Designing a nanobody against DivK

The target is the polar-differentiation response regulator DivK from a Candidatus Lokiarchaeota archaeon, possibly just one domain of it. The site spans helices, a short strand and connecting loops, where charged side chains surround a hydrophobic patch.

Target sequence: MEKKVVVIEDDPKNMKLFKAIIQSIQDVKIYGETRGDRGLILIKKVKPDLIILDIRLPKLDGIEICKQLRRLEDFRETPILAVTAFAMKGDKERILKAGFDEYISKPIKVSEFKKKVRYHLKV

Starting nanobody: EVQLQASGGGLVQPGGSLRLSCAASGIFLSRADVSWYRQAPGKQREVVATIPRGGTTNYQDSVEGRFTISRDMAKNTVYLQMNSLKPEDTAVYFCNADFPGFDGLQYWGQGTQVTVSS

The predicted pose of the binder on its target:
Amino acid sequence: MEKKVVVIEDDPKNMKLFKAIIQSIQDVKIYGETRGDRGLILIKKVKPDLIILDIRLPKLDGIEICKQLRRLEDFRETPILAVTAFAMKGDKERILKAGFDEYISKPIKVSEFKKKVRYHLKV
Amino acid sequence: EVQLQASGGGLVQPGGSLRLSCAASGIFLSRADVSWYRQAPGKQREVVATIPRGGTTNYQDSVEGRFTISRDMAKNTVYLQMNSLKPEDTAVYFCNADFPGFDGLQYWGQGTQVTVSS
């Protein structure tokens, strides 16, 4: 059964890397957006099995997107992974309190990222 | 502000039952591995039951078959149903939330006293 992943990332190099890793997983369809506001619309439309959010996004940041999604019944249990360039002590707790399932620090380690994606997709 | 509120303890006769509750605010327990620990007087704190965020519940041998850990996602609460209580179950019970996706960041509730006395 095909799984759907939405990735919200404004850096084209990072987006390309995420797509390459996720596309290597069989039976997974990936959707992408670069802005937080458009990303939230895309998430609500697609209703993905997994959401990957860069924390720092134009227009609407990833923490606010996650908080909004967790108020919606359709997304209460959907896995949401945070991606961040620098995880300081206070950022980790803010990400946790927003309702993310995991955080992933940049630079992305391919095998670690793929393992976490497979875990949350149950594949 | 993060709070884990453990409640439901009390005095009960042997063979009786109690249900402990661990209610959370400021965090989502569905994203945590939640455990009940207990500490009897003069003993070290020990794990009693665990409900992982995505896995099978685990129990200490001495309570298996008598205790059941469960979660109510709507209430952001984890329960420990304790049946067939014995005097050796007397302890202060604590809940713990461990977040595997955040390098094991943990929160502890305050204890609730369970006393099983004939």

All structures and outcomes here are computed predictions, untested by experiment. Residues are numbered sequentially along each chain, rather than by an antibody scheme. Every mutation is in the nanobody, and each variant is compared with the parent sequence, the best design up to that point.

1. What happens when CDR3 takes glycine 101 to alanine and phenylalanine 102 to valine? Predicted affinity decreases sharply. In the parent, Gly101 makes a backbone hydrogen bond to target Tyr103, while Phe102 nestles among target Lys92, Ile95, Leu96 and the stretch from Phe100 to Tyr103. The variant has no reliable placement. Valine may be too small for that hollow, though alanine could also contribute.

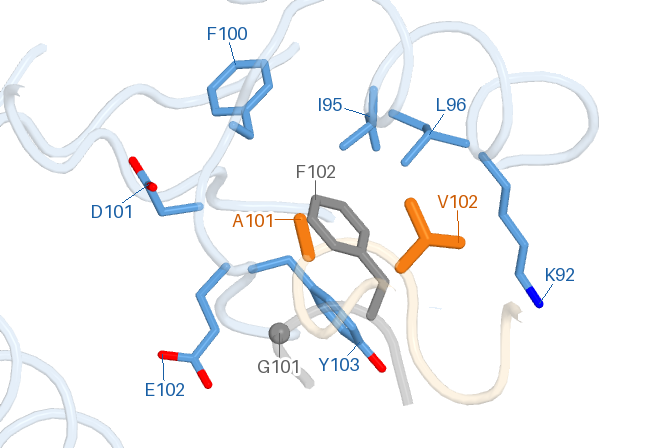
Binder Val102 and Ala101 near target Ile95, Leu96 and Tyr103, with old side chains gray, new ones orange and target residues blue. Dashes in these pictures mark polar contacts in a single prediction; the description keeps to bonds found in a majority of the models.

2. How do phenylalanine 28 to serine, phenylalanine 99 to methionine and glycine 101 to lysine fare? The variant ranks far lower, and its position is uncertain. The parent's Phe28, in CDR1, lies against target Arg70 and Gly99, and its Phe99, in CDR3, covers target Leu96. Losing two rings plausibly costs packing, but the lysine's share is unknown.

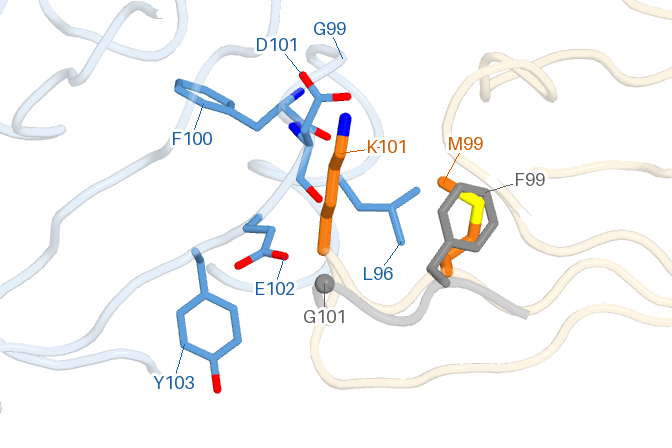
Binder Lys101 and Met99, overlaid on the parent's pose, near target Leu96 and Tyr103.

3. What about arginine 31 to tyrosine with tyrosine 107 to valine? The pair is predicted to impair binding severely. In CDR1, Arg31 forms salt bridges with target Glu77 and Asp101 and hydrogen bonds to the target backbone, while CDR3's Tyr107 hydrogen bonds to target Glu93. No dependable pose remains. Tyrosine lacks the charge and valine the hydroxyl, so either loss could matter.

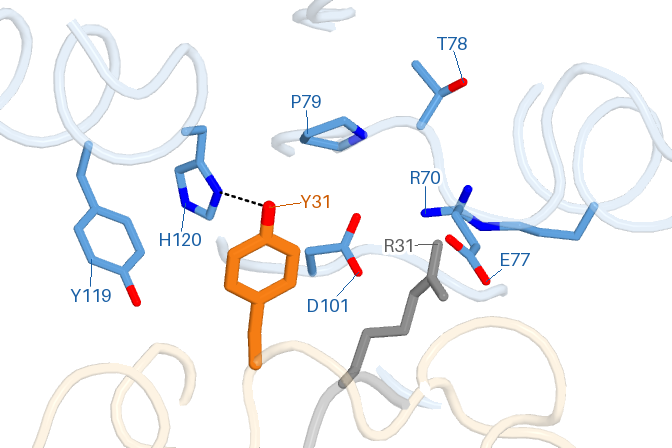
Binder Tyr31 near target Arg70, Glu77 and Asp101.

4. Where do isoleucine 27 to tryptophan and glycine 101 to glutamine lead? Computed binding goes down. The parent's Ile27 sits against target Leu96, which tryptophan only grazes. Binder Gln101 touches target Glu102 but gives up the backbone bond to target Tyr103, and binder Arg53 loses its links to target Asp101 and Glu102. The new packing apparently cannot repay these losses.

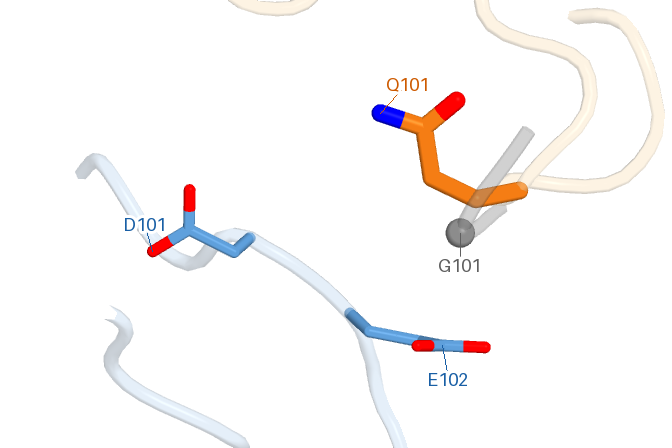
Binder Gln101 beside target Asp101 and Glu102.

5. What follows from arginine 53 to lysine and phenylalanine 102 to tyrosine? The variant underperforms badly in silico. The parent's Arg53, in CDR2, pairs with target Glu102 and bonds to the backbone of target Asp101. Lysine keeps the charge, while tyrosine adds a hydroxyl that may fit poorly in the snug hollow around the ring. Without a trustworthy pose, this remains an inference.

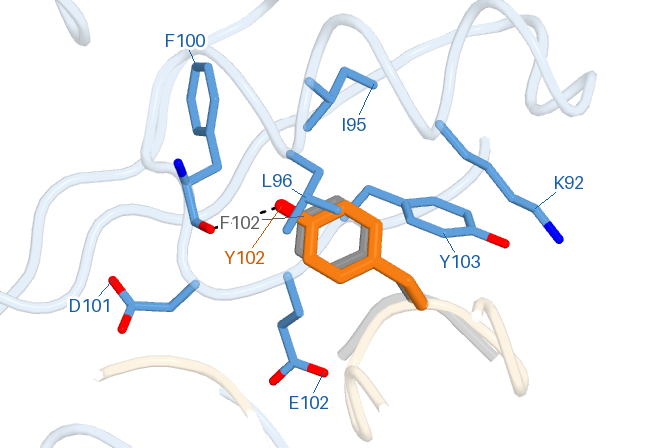
Binder Tyr102 among target Ile95, Leu96 and Tyr103.

6. What is the effect of proline 52 to lysine and glycine 101 to arginine? Predicted affinity increases, and this variant becomes the parent. Binder Arg101 trades glycine's backbone bond for a salt bridge with target Glu102 and a hydrogen bond to target Tyr119, packing against both. Binder Arg53 switches its salt bridge to target Asp101, and binder Arg31 lets go of target Glu77. A long, positive side chain seems to suit this acidic edge, although Lys52, which makes no lasting contact, may help indirectly.

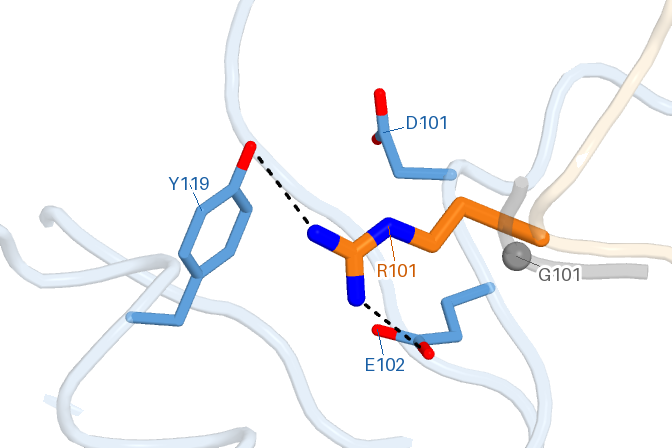
Binder Arg101 near target Asp101, Glu102 and Tyr119.

7. How does CDR1 respond to glycine 26 to leucine and arginine 31 to histidine? Computed binding is essentially unchanged, and the parent stays. Leucine, like glycine, only brushes target Lys97. Histidine replaces the salt bridge to target Asp101 with a hydrogen bond, reaches the backbone of target Phe100, and removes a positive charge from beside target Arg70. These gains and losses may cancel.

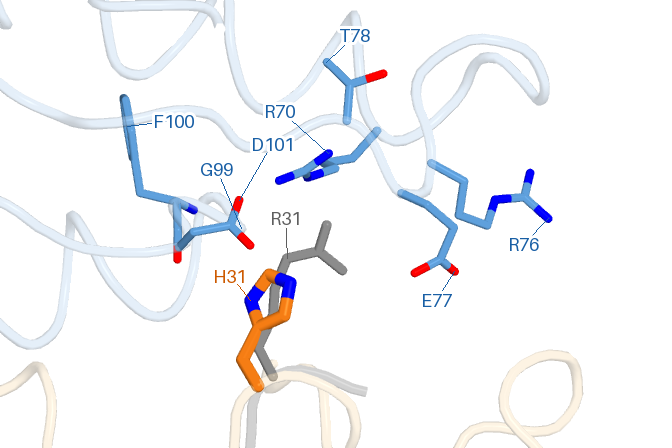
Binder His31 near target Arg70, Phe100 and Asp101.

8. What comes of phenylalanine 28 to tryptophan, valine 34 to threonine and aspartate 98 to lysine? They are predicted to improve binding, and all three are carried forward. Tryptophan keeps the contacts with target Arg70 and Gly99, extends to target Arg71 and hydrogen bonds to the backbone of target Lys97. Binder Ser30 gains a backbone partner in target Arg76, while binder Arg31 loses its backbone bonds. The larger ring with its NH donor is a likely contributor, since binder positions 34 and 98 make no steady contact.

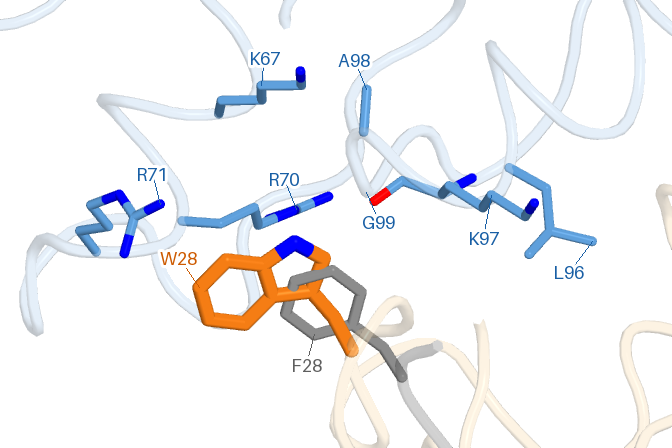
Binder Trp28 near target Arg70, Arg71 and Lys97.

9. What if arginine 31 to histidine is combined with phenylalanine 99 to isoleucine? Predicted affinity decreases steeply, with no convincing pose. The parent's Arg31 pairs with target Asp101, and its Phe99 rests on target Leu96. Histidine was tolerated earlier, so suspicion falls on the branched isoleucine replacing a flat ring, though the parent has since changed.

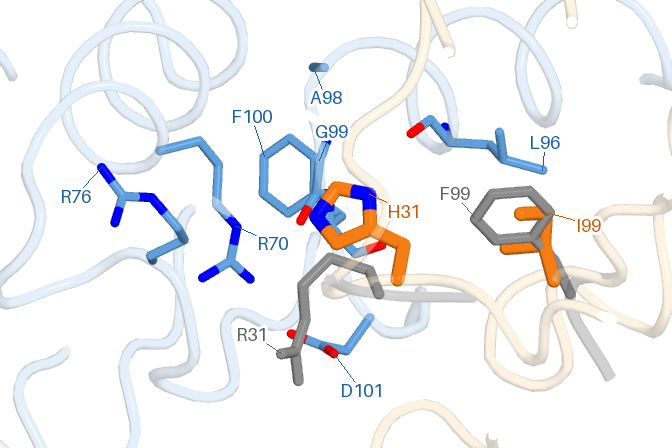
Binder His31 and Ile99, overlaid on the parent's pose, near target Leu96 and Asp101.

10. How do serine 30 to alanine, arginine 53 to glycine and phenylalanine 102 to tyrosine perform? Computed binding goes down drastically. The mutations remove the groups that bond to target Arg76 and Asp101, and again add a hydroxyl to the ring beside target Ile95. The variant cannot be placed reliably, and any of the three could be responsible.

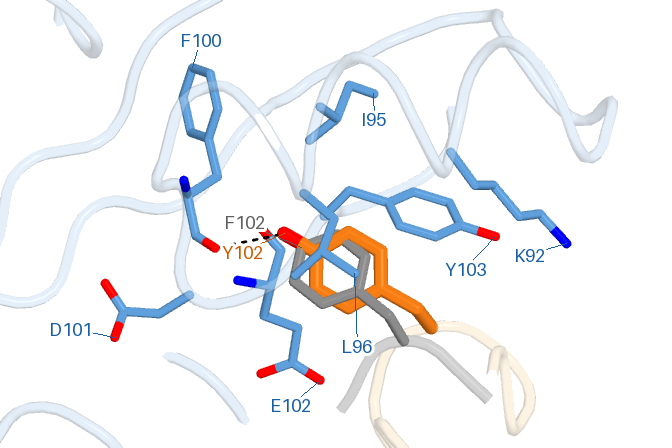
Binder Tyr102 near target Ile95, Leu96 and Phe100.

11. What do tryptophan 28 to phenylalanine, lysine 98 to glutamate and arginine 101 to phenylalanine do? This variant ranks lower. Binder Phe28 gives up target Arg71 and the hydrogen bond to target Lys97. Binder Phe101 lies against target Glu102, Tyr119 and His120 but cannot form a salt bridge, and binder Glu98 makes no stable contact. The added packing seems a poor substitute for the polar links.

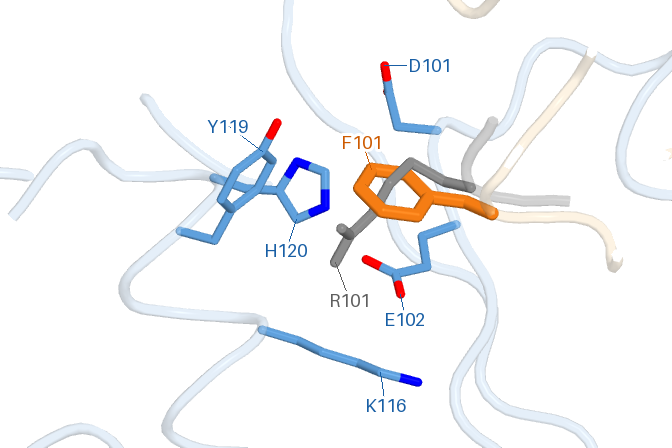
Binder Phe101 near target Glu102, Tyr119 and His120.

12. What results from tryptophan 28 to tyrosine, arginine 101 to serine and phenylalanine 102 to methionine? A large drop in binding is predicted, and the pose is unresolved. Serine cannot reproduce the salt bridge to target Glu102, tyrosine offers target Arg70 and Arg71 a smaller ring, and flexible methionine may fill the hollow less firmly. Their effects cannot be separated.

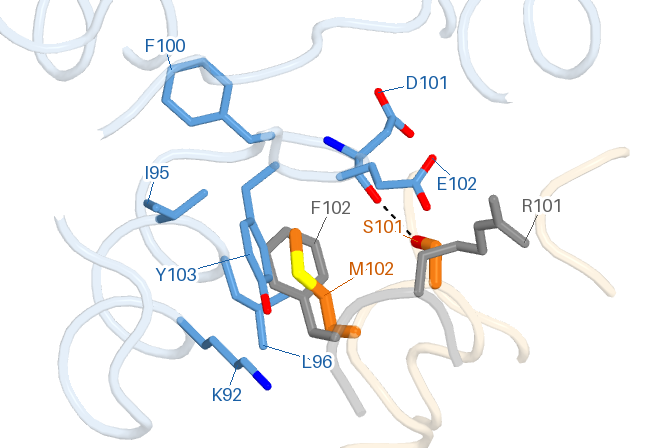
Binder Met102 and Ser101 near target Leu96, Glu102 and Tyr103.

13. What if tryptophan 28 to phenylalanine and arginine 101 to phenylalanine come with lysine 52 to aspartate? The combination underperforms in silico. The bond to target Lys97 and the salt bridge to target Glu102 vanish again, and binder Asp52 has no regular partner. The repeat implicates the shared mutations, although both variants also turn a lysine acidic.

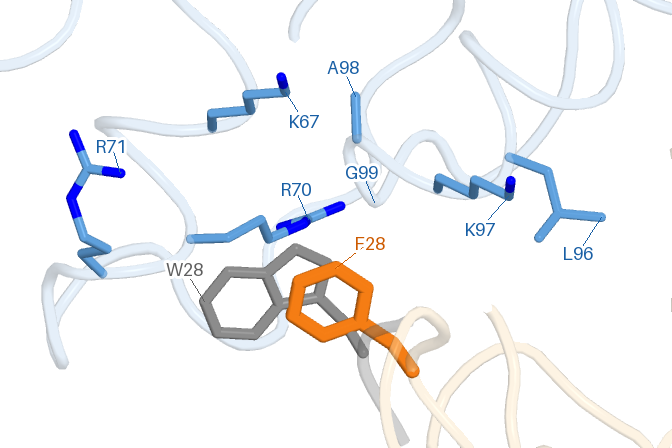
Binder Phe28 near target Arg70, Arg71 and Gly99.

14. How do arginine 53 to lysine, threonine 56 to isoleucine and proline 100 to glutamate compare? The variant outperforms its parent in silico and replaces it. Binder Lys53 preserves the salt bridge to target Asp101, while binder positions 56 and 100 have no steady contact before or after. The contacts do not explain the gain. Lysine's acceptance here does point toward Tyr102 as the trouble in variant 5.

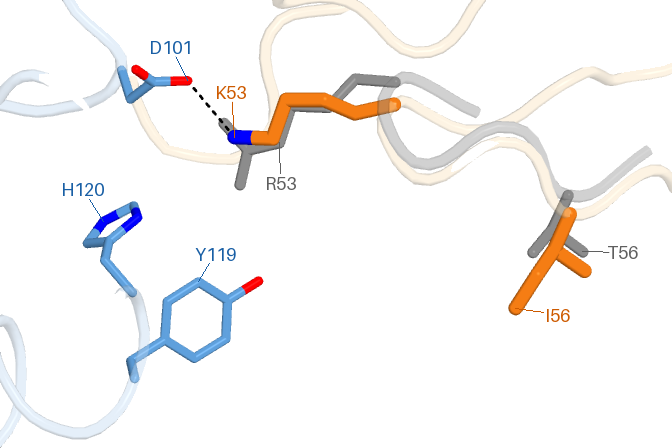
Binder Lys53 and Ile56 with target Asp101, Tyr119 and His120.

15. What happens with arginine 101 to isoleucine and tyrosine 107 to threonine? They are predicted to impair binding greatly. Isoleucine packs along target Phe100 to Tyr103 without the salt bridge, while binder Phe102 loses touch with target Phe100 and Asp101. Threonine no longer reaches target Glu93. New polar contacts appear elsewhere, but seemingly cannot offset the disturbed CDR3.

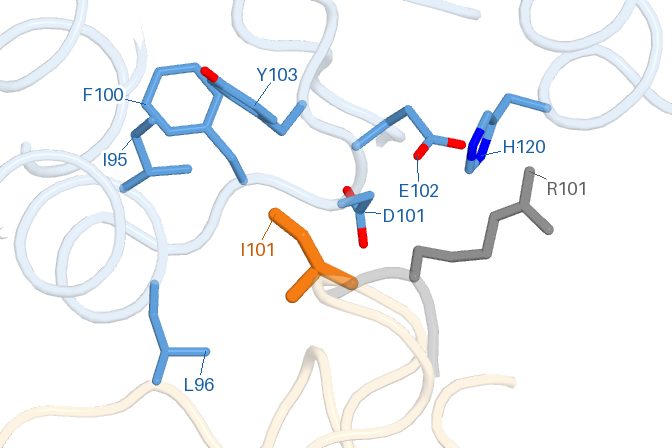
Binder Ile101 near target Phe100, Glu102 and Tyr103.

The best design is variant 14, which ranks far higher than the start and has a confidently predicted interface. It combines the mutations of variants 6, 8 and 14.

Final nanobody: EVQLQASGGGLVQPGGSLRLSCAASGIWLSRADTSWYRQAPGKQREVVATIKKGGITNYQDSVEGRFTISRDMAKNTVYLQMNSLKPEDTAVYFCNAKFERFDGLQYWGQGTQVTVSS

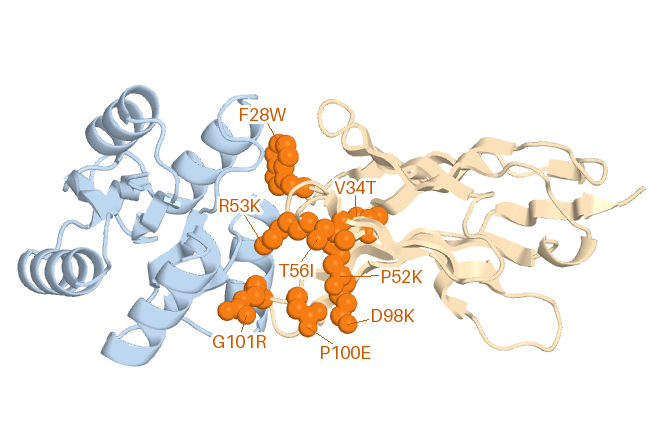
The final complex, with the target pale blue, the binder pale orange and side chains changed from the start as orange spheres.

The predictions favor an aromatic core: binder Phe102 in the hollow by target Ile95 and Leu96, binder Phe99 over target Leu96, and binder Trp28 against target Arg70 and Arg71. Around it they favor complementary polar groups: binder Arg31 and Lys53 facing target Asp101, binder Arg101 facing target Glu102, binder Asp103 facing target Lys92, and binder Tyr107 bonding to target Glu93. Because mutations always came in groups, individual credit is tentative. The pattern nonetheless argues against replacing binder Phe99 or Phe102, even conservatively, shrinking binder Trp28 or Tyr107, or trading binder Arg101 for an uncharged side chain.